User: The target is a LytTR family transcriptional regulator DNA-binding domain-containing protein from Runella.

Target sequence: MHLYLSSKILLVANNASDITDIKETLTDFGYKDILLAIGEHEALAILSNTKLSLIITSLFLGERICLNLLKTIIDSGLPAIVIASSYESLNYPSIIDNERIAYLVNPIHKLTFKTLVRLFLSKSNPDKSIFITGNHNEQISLNLNEILFLEAERNYCTIYTSRWLNSSYLRFTIKVSLVKLTEKLDSRFVRVHHSYIVNLNYVKSFSSNHIHIDNYTLPLSRTYKKKLYSLLNSLQSKHS

Starting minibinder: MRFRKISESRFLELLEFDDDTEVHIERLEDRIIFFIKRGDRVLVLVKFFDDDGNPIGFEVYELER

A model of the two together, with the target as the first chain:
């Protein structure tokens, strides 16, 4: 399932007049949910308590490059558009050399700006990641949407992923209980068997006794069948 | 083949899960479609989502003969 985030955009600049032209341009593109911040402190405060789809910021906030803001953006996984004057562009920091950051120099071409905003908003969906510890204390980072399902056998859990390397899907077998591993998961994961937890995003079909995930067929026990029926629970109003 | 939009109450009256029931799931950018098949009966549930993945509504259908 590919759900786009709300188009809540944060504009960050030094003063209100610098923001006005960009805000008007975004409004002309049809974006209505626009938050404003003057300076890095206000921007960080908004970022910490508001779900955003895109951040558009001046490179300099005051007399300094907004490095703390940029680091926070990168850590959060949000796309960003960084805007600089011709003078400011002489100070190109390596931190903005990132796949989720676009760099524009004034004067901004409207078509280029519109295209970047649209592209980044279509891709703005914060992915959750977990860390698991491998056999030699190595840390393995997994995005939750890379996980197809979990299989338990005795003291081990095998994590089946969609991560493709060297002509095969990677899987990770680690010594951990299924219960302890599920503490790192969210509601997209549902138990379907005493030995299996599945990612609902990959379920293609199910019947009374089996469930199809990607190219796998897994058993579905009667004890856990009711949780799959909760996929249909959306008939109820959200105002319960 | 024709699908008729029905009310939630009608859908719940028709909905049964037994050993012959199969559910097939299609995922689109703004909706998930569940095809609930039991013999010749096909019910369809469409769940709509906003850009954040929050459910915002649904529609239900019955296959007409």
């Amino acid at each position: 399932m590919h759900l786009y985030l709300s188009s809540k955009i944060l504009l960050v600049a030094n003063n209100a007049s610098d923001i006005t032209d960009i805000k008007e341009t975004l409004t002309d593109f049809g974006y209505k949910d626009i938050l404003l911040a003057i300076g890095e402190h206000e921007a960080l405060a908004i970022l910490s308590n508001t779900k955003l789809s895109l951040i558009i910021t001046s490179l300099f906030l005051g007399e300094r490059i907004c490095l703390n803001l940029l680091k926070t953006i990168i850590d959060s996984g949000l796309p960003a558009i960084v805007i600089a004057s011709s003078y400011e562009s002489l100070n190109y920091p390596s931190i903005i050399d990132n796949e989720r950051i676009a760099y524009l120099v004034n004067p901004i071409h409207k078509l280029t700006f519109k295209t970047l905003v649209r592209l980044f908003l279509s891709k703005s969906n914060p992915d959750k990641s977990i860390f698991i510890t491998g056999n030699h204390n190595e840390q393995i980072s997994l995005n939750l949407n890379e996980i197809l399902f979990l299989e338990a056998e005795r003291n081990y859990c095998t994590i089946y992923t969609s991560r493709w390397l060297n002509s095969s899907y990677l899987r990770f077998t680690i010594k951990v209980s299924l219960v302890k591993l599920t503490e790192k998961l969210d509601s997209r994961f549902v138990r379907v068997h005493h030995s299996y937890i599945v990612n609902l995003n990959y379920v293609k079909s199910f019947s009374s006794n089996h469930i199809h995930i990607d190219n796998y067929t897994l058993p579905l026990s009667r004890t856990y069948k009711k949780k799959l029926y909760s996929l249909l629970n959306s008939l109820q109003s959200k105002h319960s | 083949m024709r699908f008729r939009k029905i009310s939630e109450s009608r859908f719940l009256e028709l909905l049964e899960f037994d050993d012959d029931t199969e559910v097939h799931i299609e995922r689109l950018e703004d909706r998930i479609i569940f095809f609930i098949k039991r013999g010749d009966r096909v019910l369809v549930l469409v769940k709509f989502f906003d850009d954040d993945g929050n459910p915002i509504g649904f529609e239900v259908y019955e296959l007409e003969r």

Reply: All structures and effects here are computed predictions, with no lab measurement behind them.

User: What do the binder swaps E29P, F34Y, F49K and N54D do in the first round?

Reply: Together they are predicted to be advantageous, and become the template. Binder loop residue Asp54 gains a salt bridge to target Lys238, while Tyr34 keeps its predecessor's contact with target Leu232. Positions 29 and 49 let go of the target's N-terminus as the pose shifts. The charge pair may help, but no swap is isolated.

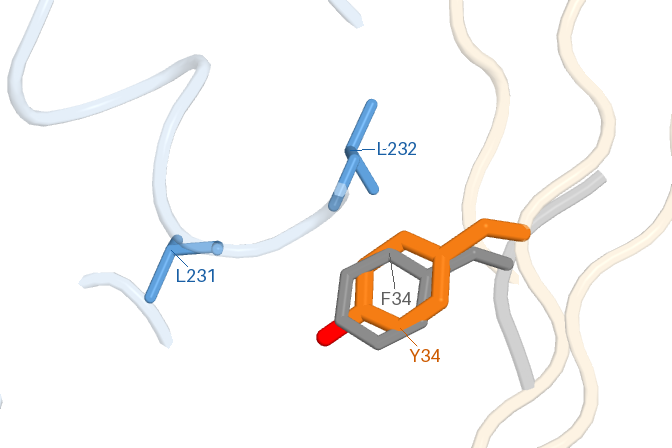
F34Y beside target Leu231 and Leu232, with the old side chain gray, the new one orange and target residues blue. Throughout, dashed lines are the polar contacts of just the one model drawn; a bond that most other predictions lack is treated as absent in the text.

User: What about F11V, G57H and F58L?

Reply: This variant is expected to be a weaker binder. Phe11, on the binder's helix, rests against target Leu235, but valine loses that contact, perhaps for lack of reach. Leu58 still meets Leu235, His57 finds no steady partner, and the binder moves.

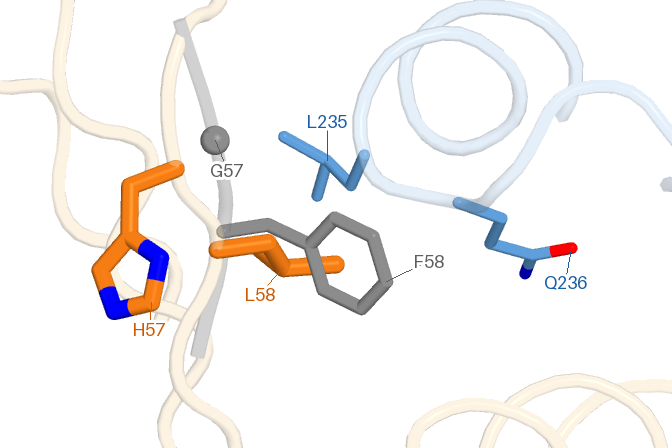
F58L and G57H with target Leu235 and Gln236.

User: And R27H, D52E and P55V?

Reply: The predicted effect is positive, so these carry forward. On the binder's second strand, His27 keeps arginine's hydrogen bonds to the backbone of target Leu200 and Val203, though not Asn201, and nearby Ile25 gains contact with target Phe206. Glu52 has no steady partner, and Val55 loses proline's backbone bond to target Lys238. This mixed exchange doesn't clearly explain the gain.

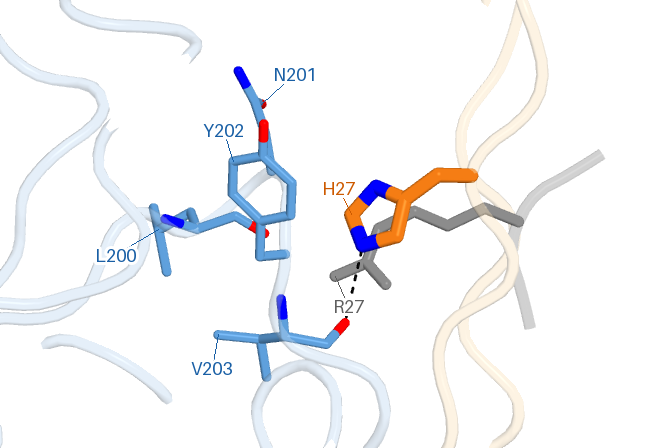
R27H beside target Leu200, Asn201, Tyr202 and Val203.

User: How do T21V, L45F, E52W and I56V fare?

Reply: They are predicted to be very damaging. Binder strand residue Leu45 spans target Leu232 and Leu235, whereas phenylalanine meets only Leu232, possibly because the rigid ring fits poorly. The pose shifts, pulling binder Phe17 off Leu232. Trp52 merely grazes target Phe120 and Leu121, and the valines add little.

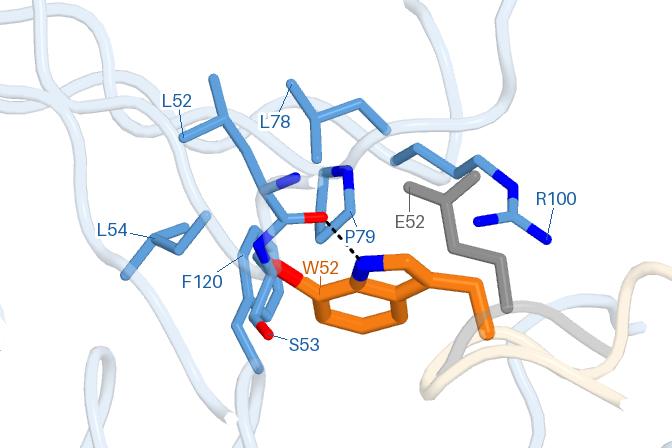
E52W with target residues including Leu78, Arg100 and Phe120.

User: What happens with E8Y, T21Q, E52L and I56Q?

Reply: The predicted effect is negative. Helix residue Tyr8 trades glutamate's contact with target Leu235 for a hydrogen bond to the target's Asn233 backbone, and binder Phe11 and Leu45 also leave Leu235. The other swaps make glancing contacts at most. Binder Asp19 gains salt bridges to target Arg222 and Lys225, apparently too little to offset the lost packing.

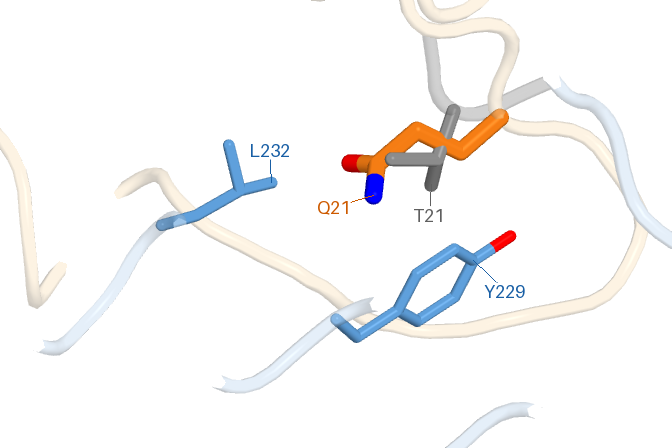
T21Q near target Tyr229 and Leu232.

User: And I25L, I32T and G57S?

Reply: A weaker binder is expected. Leu25 keeps isoleucine's packing along target Val203, Lys204 and Phe206, and its backbone bond to Lys204. Thr32 stays clear of the target, and Ser57, like glycine, only brushes target Ser237. The contacts leave the decline unexplained, though isoleucine's branching generally suits strands better.

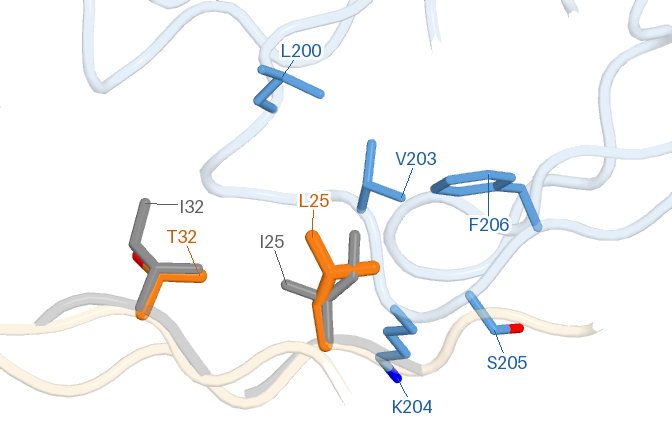
I25L and I32T with target Leu200 and Val203 through Phe206.

User: What of L15F, F17M, I25T and F58M?

Reply: The predicted effect is strongly negative, and no reliable binding position emerges. In the template, all these residues pack against the target: Leu15 and Phe17 around its Leu232, Ile25 along its strand, and Phe58 against its Leu235. Disturbing both hydrophobic patches at once may be too much.

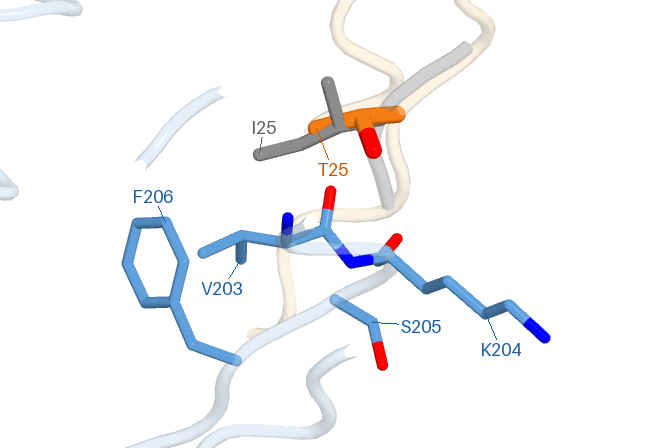
I25T with target Val203, Lys204, Ser205 and Phe206.

User: How about F11L, L45I and V55R?

Reply: This should be a much weaker binder, by prediction. Leu11 loses phenylalanine's contact with target Leu235, as valine did, and Ile45 only skims target Leu232 and Leu235. Arg55 just grazes Leu235 in the shifted pose. All the lost packing suggests that shape matters here as well as hydrophobicity.

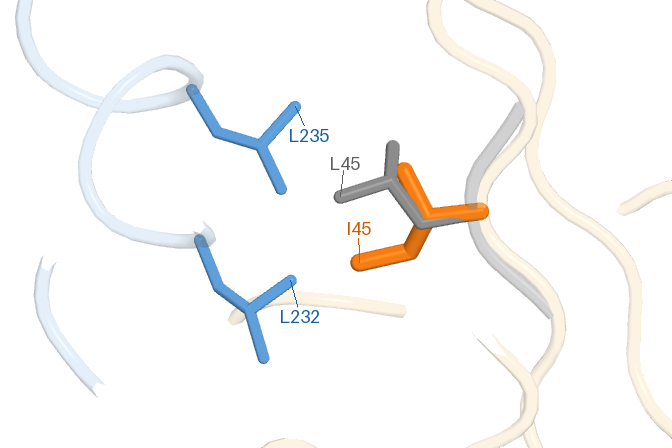
L45I beside target Leu232 and Leu235.

User: What does L12H do alone?

Reply: It is predicted to be damaging. This binder helix position touches target Asn233 and Leu235 with either residue, and new contacts even appear elsewhere. Contact loss therefore isn't the explanation; polar histidine may simply suit Leu235 less well than leucine does.

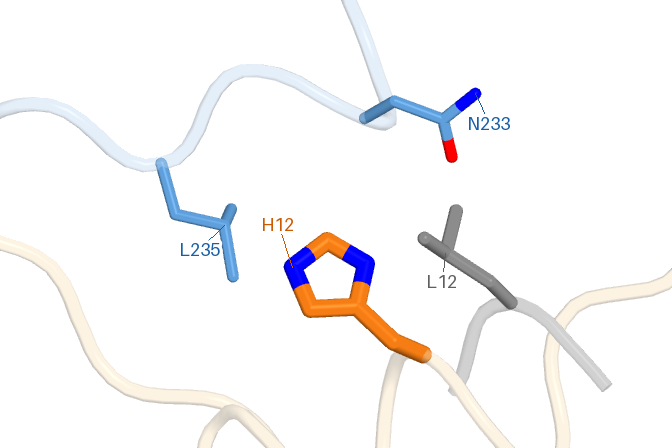
L12H beside target Asn233 and Leu235.

User: And H24S, K47V and G57H?

Reply: The predicted effect is sharply negative. Val47 cannot make lysine's side-chain hydrogen bond to the backbone of target Leu231, and the small Ser24 largely gives up histidine's contact with target Ser205. His57 again has no partner. The binder shifts, and its Glu8 and Phe11 come off target Leu235.

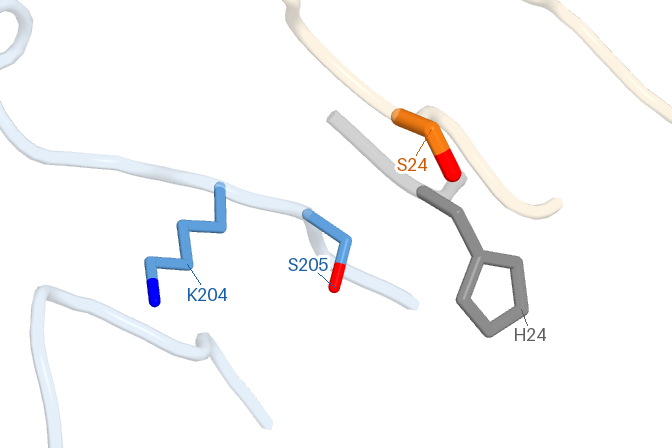
H24S beside target Lys204 and Ser205.

User: What about F17L by itself?

Reply: It is expected to be a stronger binder, and becomes the template. Loop residue Leu17 keeps phenylalanine's contacts with target Tyr229 and Leu232 and adds Asn233. Binder Asp19 also gains a salt bridge to target Lys225. Leucine plausibly nestles against this target helix more easily than a flat ring.

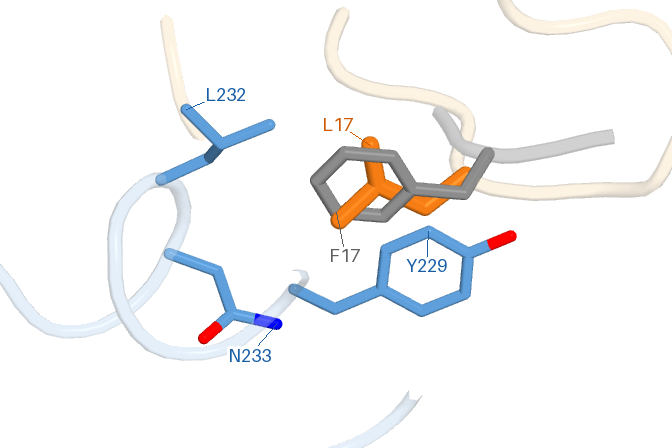
F17L against target Tyr229, Leu232 and Asn233.

User: How do L15I, L17A and G57E compare?

Reply: They are predicted to be highly damaging. Ala17 retains only a faint touch on target Tyr229, and neighboring Ile15 trades target Leu232 for Tyr229. Glu57 finds no partner, and the pose shifts. The likely cost is that the binder's loop no longer covers Leu232.

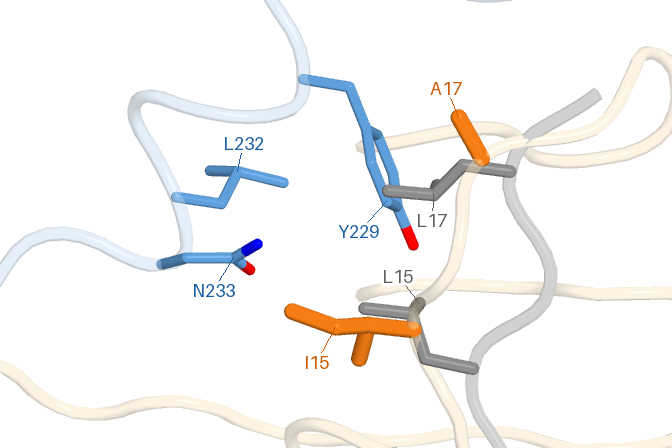
L15I and L17A with target Tyr229, Leu232 and Asn233.

User: And D50N?

Reply: It is predicted to be tolerated, with no real change, so the template keeps Asp50. That loop residue only brushes target His2, and asparagine has no steady contact. Although the pose shifts, the charge seems dispensable.

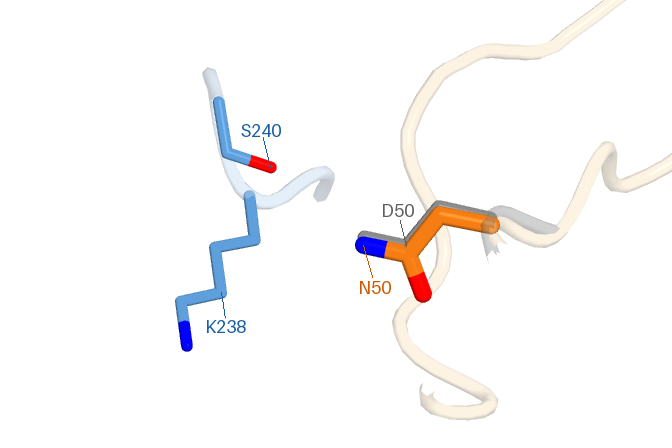
D50N with target Lys238 and Ser240.

User: What follows from L17R, D51A, D54Y and G57A?

Reply: A far weaker binder is expected. Arg17 loses leucine's packing against the target helix, where a charged side chain probably fits badly. Tyr54 still touches target Lys238 but cannot form aspartate's salt bridge. The alanines give up only faint contacts, and the binder shifts.

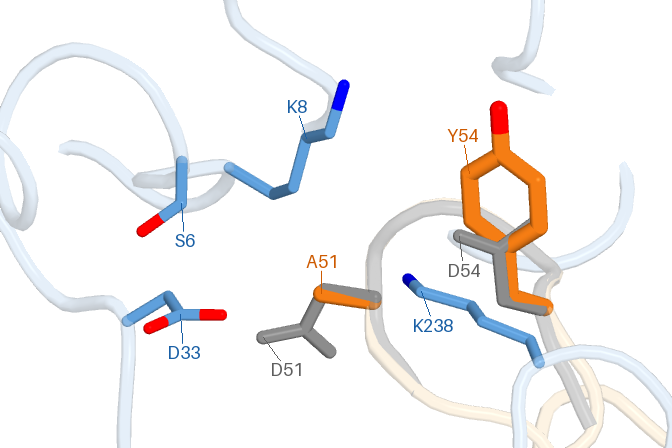
D51A and D54Y with target Ser6, Lys8, Asp33 and Lys238.

User: And H27N, Y34L and E52I?

Reply: The predicted effect is heavily negative. Asn27 bonds to the backbone of target Asn201 instead of Leu200 and Val203, while Leu34 leaves target Leu232 for target Tyr4. Glu52 pairs with target Lys238 in the current template, a salt bridge that isoleucine cannot make. The pose changes, and any of these losses could contribute.

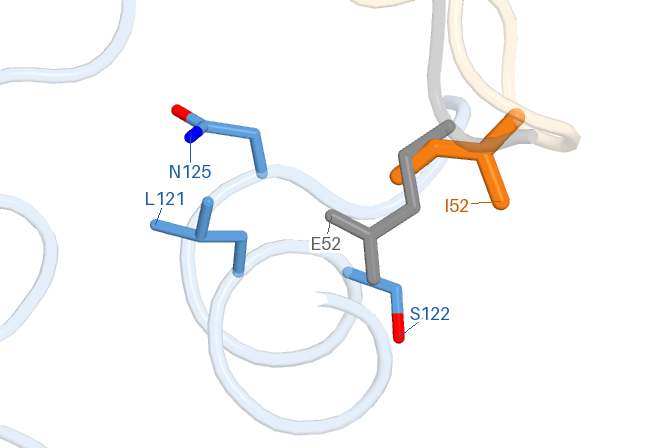
E52I near target Leu121, Ser122 and Asn125.

User: What about F11Y, L28K and D51R?

Reply: They are predicted to be advantageous, and join the template. Tyr11 keeps an aromatic ring against target Leu235 and adds a hydrogen bond to the target's Leu232 backbone. In the shifted pose, binder Arg51 lies against target Lys51, while Lys28 makes no steady contact. Tyrosine's hydroxyl is a plausible contributor, but is not tested alone.

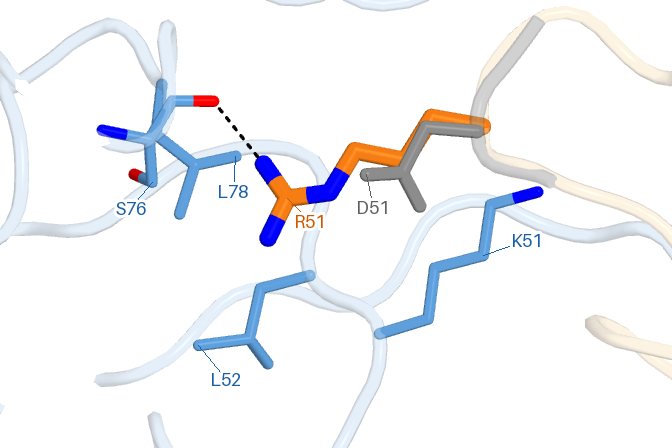
D51R with target Lys51, Leu52, Ser76 and Leu78.

User: Which design is best overall?

Reply: The one from that last round, which has a confidently modelled interface and is expected to be a much stronger binder than the start. It carries F11Y, F17L, R27H, L28K, E29P, F34Y, F49K, D51R, D52E, N54D and P55V.

Final sequence: MRFRKISESRYLELLELDDDTEVHIEHKPDRIIYFIKRGDRVLVLVKFKDREGDVIGFEVYELER

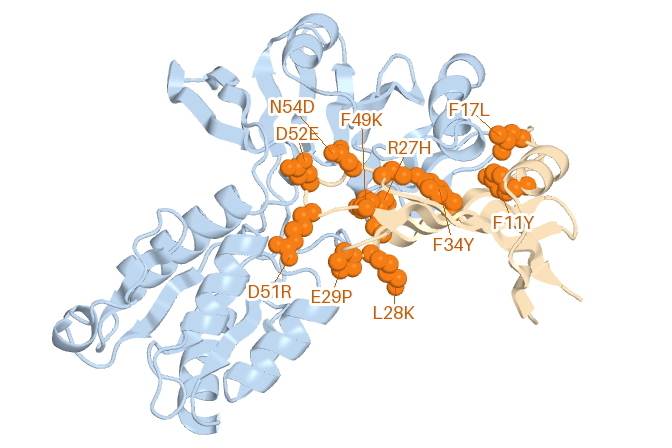
The whole final complex, with the target pale blue, the binder pale orange and side chains that differ from the start as orange spheres.

User: What does this target want from a binder?

Reply: The predictions favor hydrophobic cover over target Leu232 and Leu235, supplied by binder Tyr11, Leu17, Tyr34, Ile36, Leu45 and Phe58, with Leu12 and Leu15 against target Asn233. They also favor strand pairing, with binder Val23 and Ile25 bonded to the backbone of target Phe206 and Lys204.

Around that core, the favored designs use binder His27 and Lys47 to donate hydrogen bonds to the target backbone. Acidic residues at binder positions 19 and 54 meet the target's positive charges, Arg222 and Lys225 on one side and Lys238 on the other.

The leucine preferences at 12 and 17 are the clearest, since they come from single swaps. Judging from combined swaps, the predictions disfavor losing the aromatic ring at 11, putting alanine or arginine at 17, reshaping Ile25 or Leu45, and removing Lys47. Every variant that replaces Gly57 also fares worse, though always alongside other changes.